The target was the ribosomal silencing factor RsfS from Bacteroidota, a protein that keeps the bacterial ribosomal subunits from joining. The binder, a 68-residue minibinder, was modelled against a site made up of strands, neighboring loops and a helical stretch.

Target sequence: MATKKKKPAAAKTPKKTAPRKPSGKPAKAKTTKKLNESLILAESAVRGILEKKGKNVVCLDLRGIENAVCEYFIICEGDSNTQVEAIAGSVTDFVRKELSTRPYRSEGWQNALWILIDYVTVIVHVFERDTRSFYNLESLWADAEAVELVKKQA

Starting binder: NTKEVVETMKTVLAGGTADPDKIKSRAVARAVRLVQEARGQSEKERDKAKPLLQTQLRLYERKYELEQ

Predicted complex (target, then binder):
């Protein structure tokens, strides 16, 4: 029996959140110096994805998951393996140019159905569309919170 | 516990069997399930099932290497 416990915490920020901020102090804003570095890298990667028209970009915050392999996943897709390769190359180009950072490793370039680019705290997954549906990577971390790096496109 | 999960992934990739319901990580359990379910299928389907588990194993192994 399938359970529907996964909430795709998609960051479709309803655009409008009246400021119901409790006393105005986000407890995590200043204790996240390392967090800022990871998010800066994730944002650079997303710019690279969008430059080559990557689609359905999702960023998952894995820090609340026990034994997570990194802090953030970025998952996106292209329509063909040729576009997937272009998207992944654009990610590495943007991160290198903007942050002088190279991946710890990357893999999947041979057939470009699923290219993984590992920046240690951030891992970028670029899928061909049907391959993304088959592996359904997001459902594996259904408890992860979506992060709003590019939230207005929805 | 974590070493146990890594050894489980290696066992399954080598053709052994594990009970996914006993694996705490949802990602690893699903990846194990995918590989084991493909074992009665075509070579194409078996080859398509392995990458998810292989990727999980590599990510866990490199996580521990980086933490050492």
């Amino acid at each position: 029996m399938a359970t529907k416990k996964k909430k795709p915490a998609a960051a479709k920020t309803p655009k409008k959140t009246a400021p119901r901020k409790p006393s105005g102090k986000p407890a995590k804003a200043k204790t996240t110096k390392k967090l800022n570095e990871s998010l800066i890298l994730a944002e650079s990667a997303v710019r690279g994805i969008l430059e080559k028209k990557g689609k359905n970009v999702v960023c998952l915050d894995l820090r609340g998951i026990e034994n997570a392999v990194c802090e953030y996943f970025i998952i996106c897709e292209g329509d063909s393996n040729t576009q997937v390769e272009a998207i992944a190359g654009s990610v590495t180009d943007f991160v290198r140019k903007e942050l002088s950072t190279r991946p710890y490793r990357s893999e999947g370039w041979q057939n470009a159905l699923w290219i993984l680019i590992d920046y240690v705290t951030v891992i970028v997954h670029v899928f061909e569309r049907d391959t993304r549906s088959f592996y359904n990577l997001e459902s594996l971390w259904a408890d992860a919170e979506a992060v709003e790096l590019v939230k207005k496109q929805a | 516990n974590t070493k146990e999960v890594v050894e489980t992934m290696k066992t399954v990739l080598a053709g052994g069997t594990a009970d996914p319901d006993k694996i705490k990580s949802r990602a690893v359990a699903r990846a194990v399930r995918l590989v084991q379910e493909a074992r009665g299928q075509s070579e194409k389907e078996r080859d398509k099932a392995k990458p998810l588990l292989q990727t999980q194993l590599r990510l866990y192994e490199r996580k521990y290497e980086l933490e050492q």

Binder helix 2 lay against target L140, W141 and D143. Helix 3 ran from target F134 and Y135, across the strand residues W114 and I123, to Y104 and the loop containing V69. All structures and all shifts in binding came from calculation, and none was measured. Each candidate was compared with the baseline, the best design up to that point, which was initially the starting binder.

Candidate 1 carried L59F in helix 3, where the leucine rested against target V69 and I123. Predicted binding was essentially unchanged. The phenylalanine kept both partners and reached target L116, but binder K63 lost its packing against A68 and V69, so gains and losses may have offset each other.

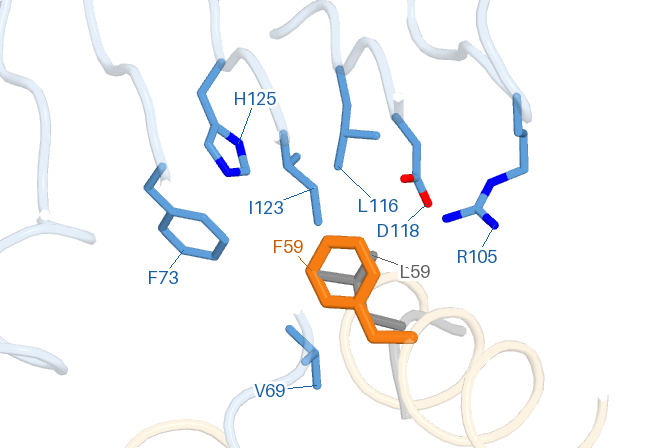
L59F near target V69, L116 and I123, with the old side chain in gray, the new one in orange and target residues in blue. Here and below, any dashes link polar atoms that lie close in one sampled model; only those that persist from model to model count as bonds in the text.

Candidate 2, L59W, put a still larger ring in place of the same leucine beside V69 and I123. The calculation had no clear preference, and L59 stayed. The tryptophan additionally touched target F73, H125 and W141, suggesting that this pocket had spare room but offered little reward for filling it.

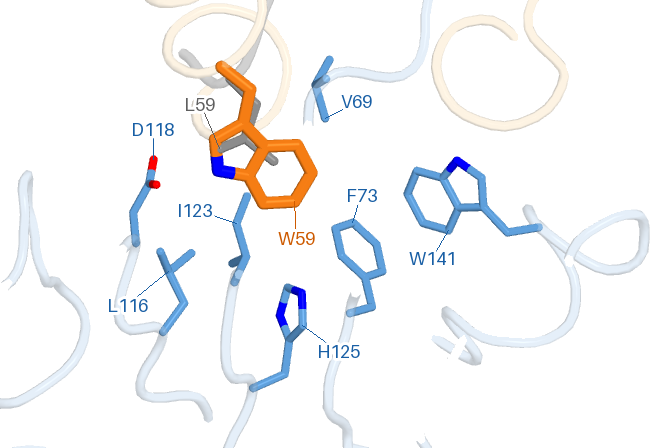
L59W among target V69, F73, I123, H125 and W141.

Near the end of helix 3, candidate 3 introduced L66W at a leucine that leaned on target Y104. Predicted affinity held about level. The indole covered V120 as well as Y104, but leucine apparently already supplied what this edge of the site could use.

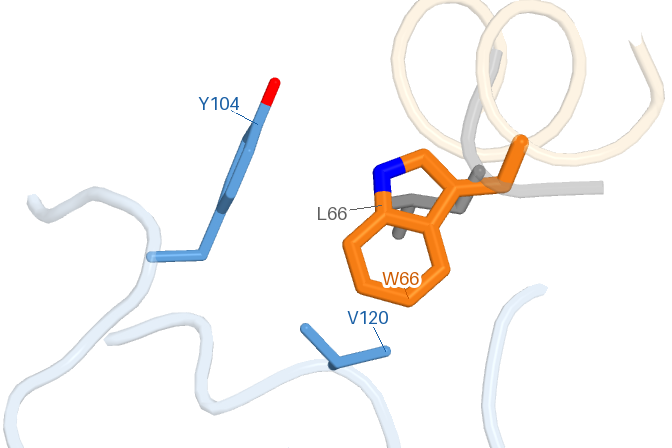
L66W beside target Y104 and V120.

Candidate 4 was L52Y, at a helix 3 leucine nestled among target W114, Y135 and L140. Predicted binding was weaker, and the mutation was dropped. The tyrosine kept those neighbors and added L137, while binder A27 lost contact with L140. A longer side chain with a polar tip probably fitted this hydrophobic cluster less well and disturbed the adjacent helix 2 packing.

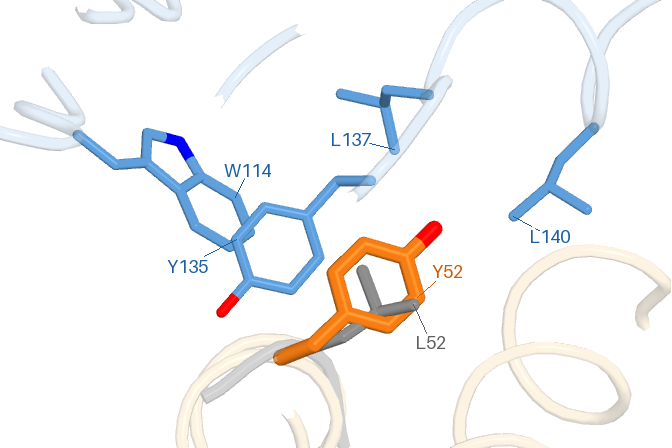
L52Y among target W114, Y135, L137 and L140.

With L66I, candidate 5 exchanged the leucine on target Y104 for its beta-branched isomer. This made no appreciable difference to predicted binding. Like tryptophan, isoleucine touched both Y104 and V120, consistent with a position tolerant of different hydrophobic shapes.

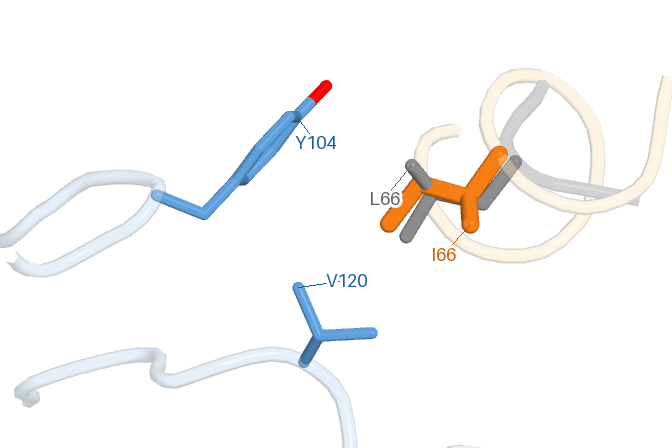
L66I next to target Y104 and V120.

Candidate 6 carried T55W in the middle of helix 3, where the threonine lay against target W114. Predicted affinity stayed about the same, so T55 was retained. The tryptophan spread over target F73, W114, L116, H125, L137 and W141, while binder K63 lost touch with N67. The contacts did not explain why so much added packing brought no benefit.

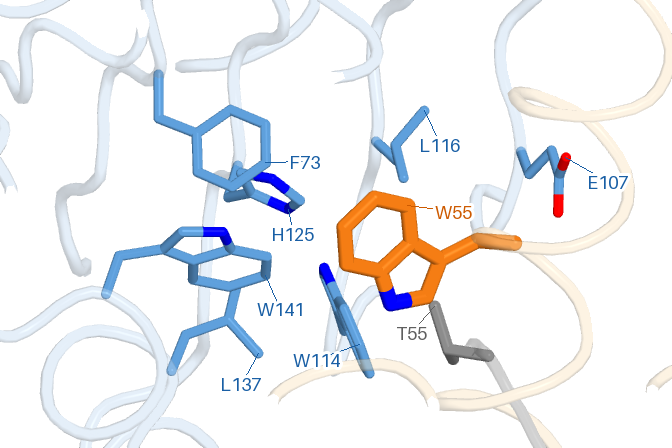
T55W with target F73, W114, L116, H125, L137 and W141.

In candidate 7, K63T shortened a helix 3 lysine that ran along the target loop at N67, A68 and V69. The mutation was neither favored nor disfavored by the calculation. Threonine only grazed V69, which implied that the lysine's packing had contributed little. The starting binder remained the baseline.

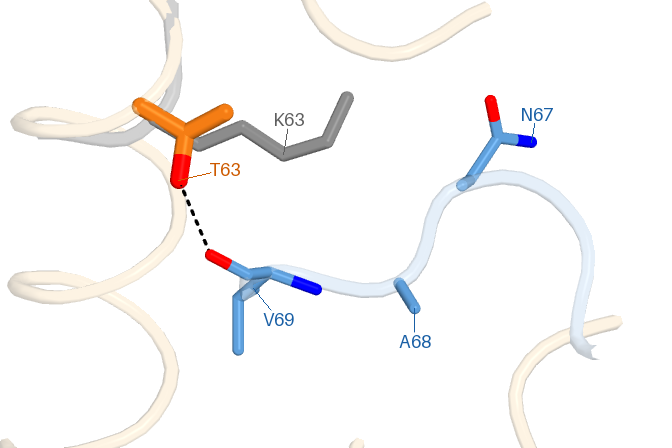
K63T beside target N67, A68 and V69.

Candidate 8, Y60I, replaced a helix 3 tyrosine that sat against V69 in the same target loop. Predicted binding was stronger, and this became the baseline. The isoleucine made only marginal contact with V69 and nothing new appeared elsewhere, so the contacts left the gain unexplained.

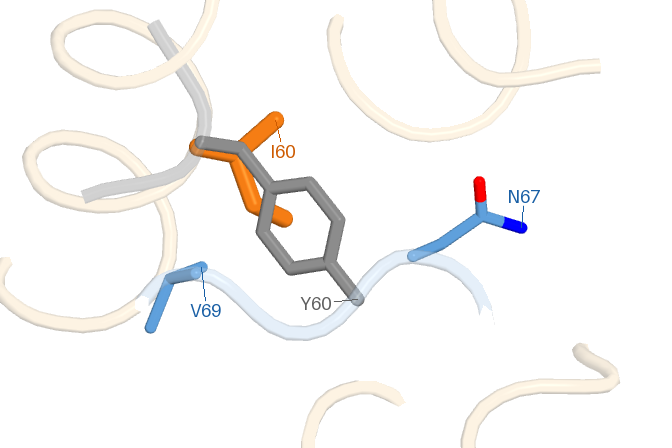
Y60I near target N67 and V69.

Candidate 9 combined R26K+P51T+R62L. On helix 2, R26 formed a salt bridge with target D143. On helix 3, P51 touched target Y135, while R62 hydrogen-bonded to the backbone of V69 and V120 and paired with D118. Predicted affinity rose, and all three mutations were carried forward alongside I60.

K26 scarcely reached D143, T51 stayed on Y135, and L62 settled against target Y104 and R105. Binder R30 gave up its hydrogen bonds to S139 and the Y135 backbone, instead bonding to the L140 backbone and taking over the D143 salt bridge. Binder K24 gained a backbone hydrogen bond to target N67, and binder L34 left F134. Removing a proline may have eased the helix, and leucine may have been cheaper to bury than arginine, but no mutation could be credited individually.

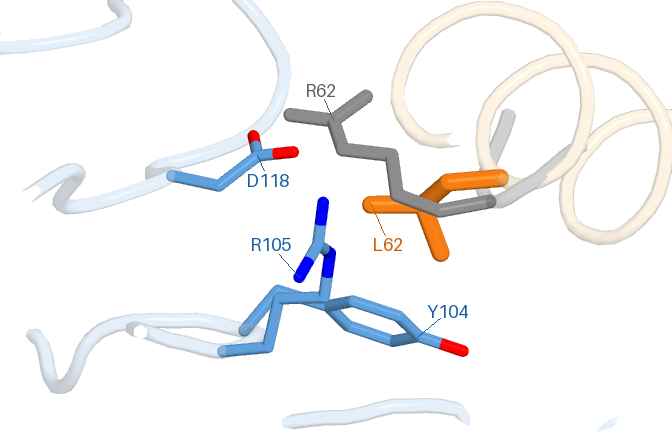
R62L near target Y104, R105 and D118, with the old binder laid onto the new pose.

Candidate 10 made K24L in a binder loop, at the lysine with the backbone hydrogen bond to target N67. Predicted binding hardly moved, and K24 was kept. The leucine merely brushed N67, so that bond was probably a minor part of the interface.

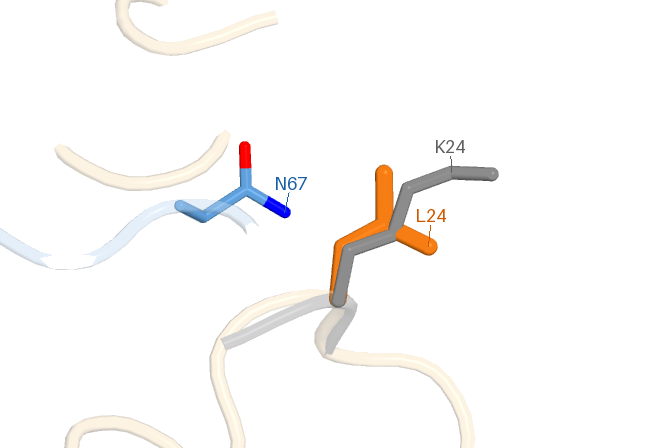
K24L beside target N67, with the old binder superimposed on the new pose.

Candidate 11 reversed a charge with K44E, early in helix 3, where the lysine lay on target F134. The calculation rated it about equal to the baseline, and it was not adopted. Glutamate still touched F134, although the bond between binder K24 and target N67 disappeared. Contact with the ring likely depended on the side chain's methylene groups more than on its charge.

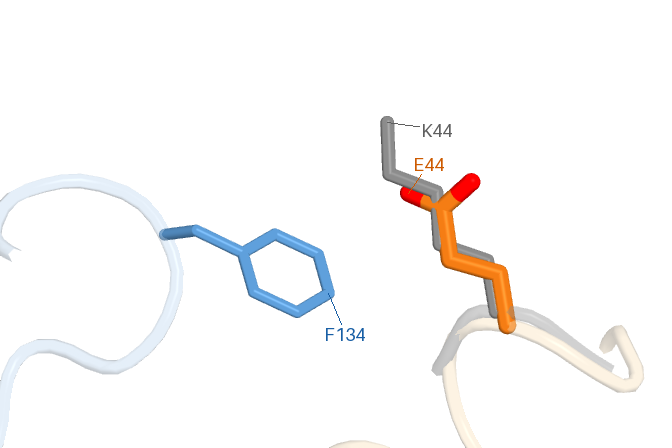
K44E next to target F134.

Candidate 12, I60Y, restored the starting tyrosine where isoleucine now rested on target V69. The reversion was favored by the calculation and became the baseline. Y60 packed against A68 and V69 and hydrogen-bonded to the N67 backbone, while binder L59 lost contact with V69. Tyrosine had lacked that hydrogen bond in the starting binder, so the pose that came with R26K+P51T+R62L may have placed it better. The preferred residue here seemed to depend on the rest of the binder.

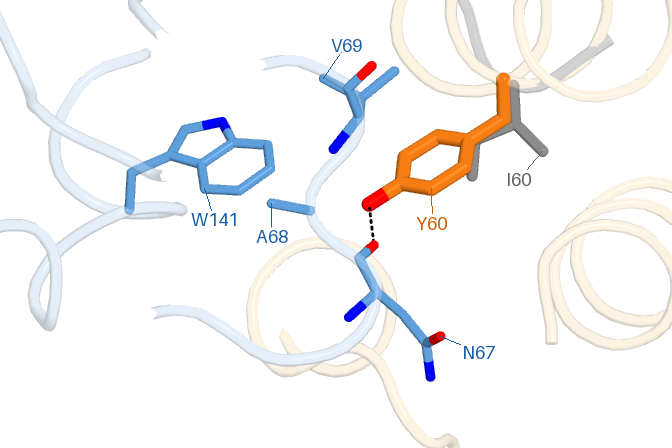
I60Y with target N67, A68, V69 and W141.

In candidate 13, T55F placed an aromatic ring at the threonine adjoining target W114. Predicted affinity fell sharply. The phenylalanine contacted W114, L116, H125 and L137, and binder L59 picked up V69 and F73, so the contacts alone did not account for the drop. Since the larger tryptophan had been tolerated in the starting binder, the current pose may have been less able to accommodate bulk here.

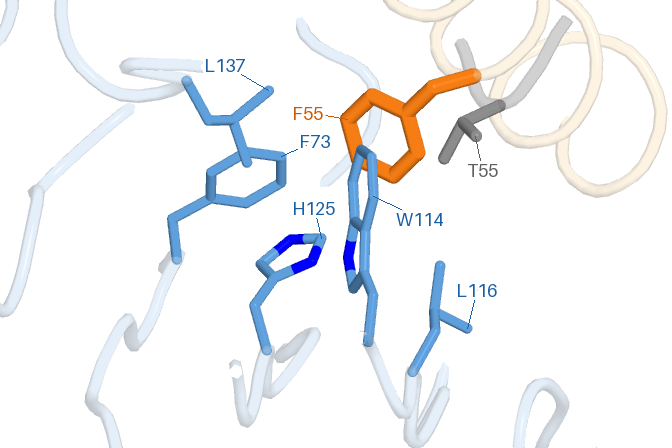
T55F among target W114, L116, H125 and L137.

Candidate 14 joined K44E+T55H+R58G along helix 3. K44 touched target F134, T55 touched W114, and R58 formed a salt bridge with E107 while lying near the like-charged R105. The combination was disfavored by the calculation. E44 stayed on F134 and H55 reached W114 and L116, but G58 lost the salt bridge and only skimmed R105. Binder L52 also came away from W114 and L137, and L59 from L116. K44E alone had been neutral on the previous baseline, which pointed toward the histidine's bulk or the glycine's lost charge and poor helix propensity, without separating them.

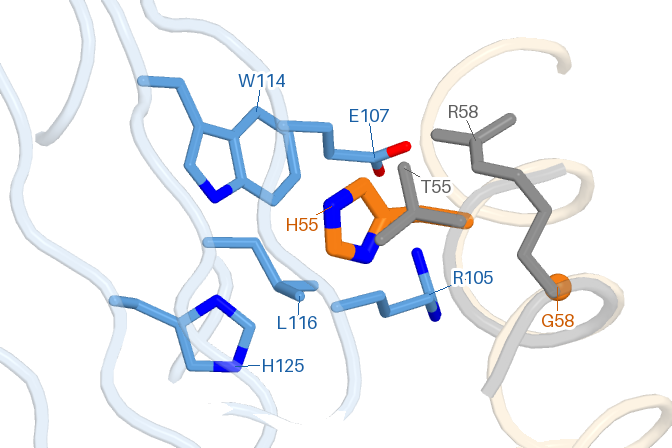
T55H+R58G near target R105, E107, W114 and L116.

Candidate 15 changed the same threonine on target W114 by itself, as T55P. Predicted binding was much weaker. The proline touched W114 and Y135, but binder L52 lost W114 and Y60 lost A68. Proline cannot donate a backbone hydrogen bond, and it probably distorted helix 3 in the middle of the binding face.

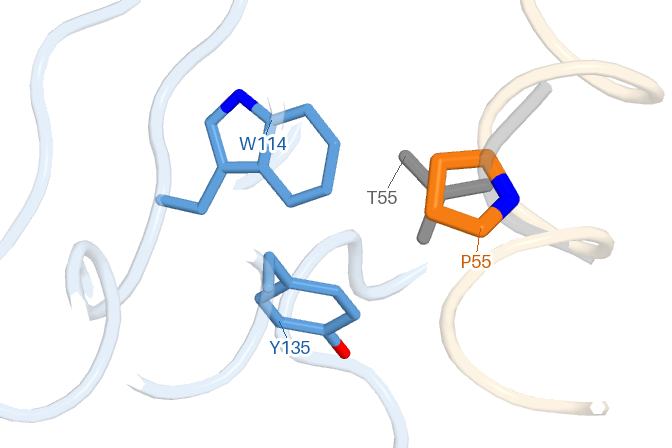
T55P beside target W114 and Y135, with the old binder laid onto the new pose.

Candidate 16 carried T55Y+Y60L+L66Y. In the baseline, T55 met target W114, Y60 held the loop from N67 to V69, and L66 lay across Y104 and V120. The calculation strongly disfavored this set. Y55 packed against W114, H125, L137 and L140 and hydrogen-bonded to H125, while Y66 kept its partners and added a backbone hydrogen bond to Y104. However, L60 retained only V69, and binder K24, A31 and L52 lost their respective contacts with N67, L140 and W114. A ring at position 55 and a looser hold on the loop were both plausible causes, though neither was isolated.

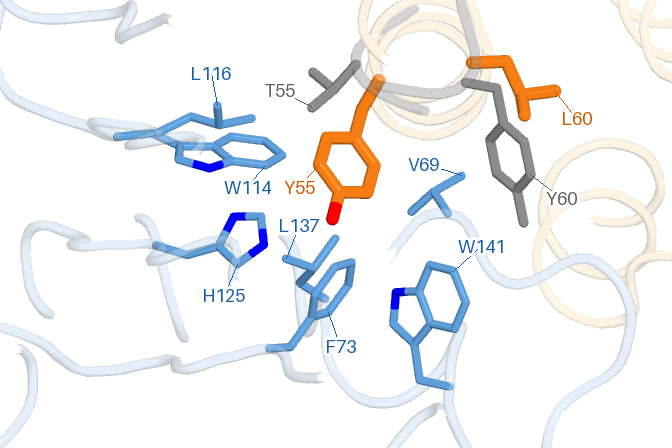
T55Y+Y60L among target V69, W114, H125 and L137.

Candidate 17 made the single mutation L66F at the leucine spanning target Y104 and V120. Predicted affinity was little altered, and L66 stayed. Phenylalanine kept the same partners, and binder L62 gained contact with D118 and V120. As with tryptophan and isoleucine, the exact hydrophobic shape seemed to matter little.

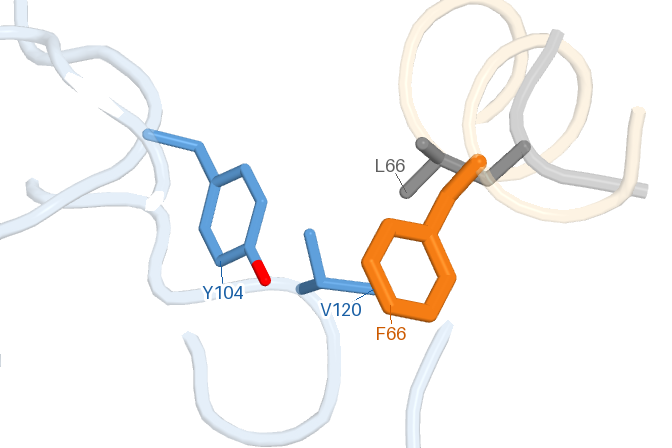
L66F against target Y104 and V120.

Candidate 18, K48M, replaced a helix 3 lysine that lay along target F134 and Y135 and hydrogen-bonded to the F134 backbone. Predicted binding was far weaker, and the mutation was rejected. The binder could not be placed reliably on the target, so no new contacts could be assigned. Methionine has a similar shape but lacks the charged amino group, which suggested that the lysine's hydrogen bond helped anchor this end of the interface.

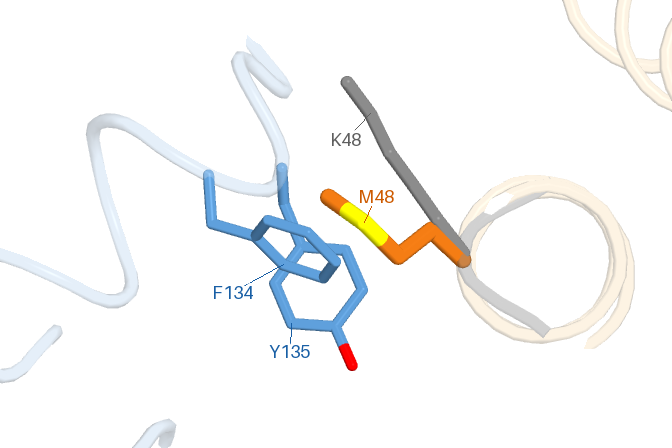
K48M near target F134 and Y135, with the variant laid onto the earlier design's pose.

The best design overall was candidate 12, whose predicted binding was far stronger than that of the starting binder. With position 60 back to tyrosine, it differed from the start only by R26K+P51T+R62L, and its interface was modelled with confidence.

Final binder: NTKEVVETMKTVLAGGTADPDKIKSKAVARAVRLVQEARGQSEKERDKAKTLLQTQLRLYELKYELEQ

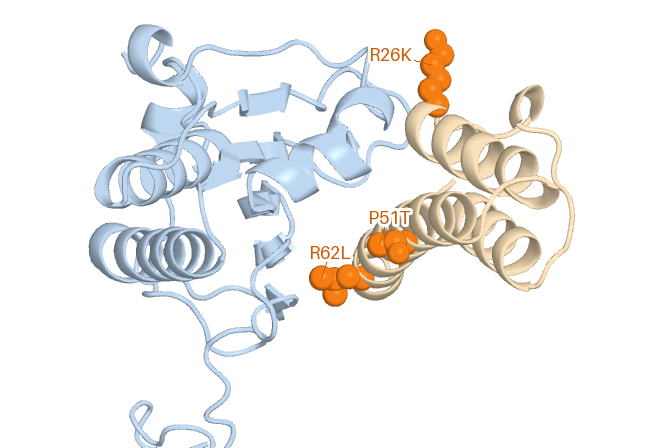
The whole final complex, with the target in pale blue, the binder in pale orange and the side chains that differ from the start as orange spheres.

Taken together, the predictions favored a helix presenting moderately sized hydrophobic side chains, flanked by hydrogen bonds to the target backbone. At one end they favored lysine at binder position 48, bonded to target F134. In the middle, the best design used leucine at 52 against W114, Y135, L137 and L140, a compact threonine at 55 on W114, and leucine at 59 on L116 and I123, with arginine at 58 paired to E107. K26, T51 and L62 were favored as a group, with L62 on target Y104 and binder R30 bridging to D143. In that setting, tyrosine was preferred at 60, where it bonded to the N67 backbone.

Binder positions 24, 44 and 63 tolerated the single mutations tried, and other hydrophobic residues at 59 or 66 brought no predicted gain. The calculations argued against removing the amino group at 48, placing tyrosine at 52, or putting proline or an aromatic ring at 55 in the best design. Reaching more of the target surface was not in itself enough to raise predicted affinity.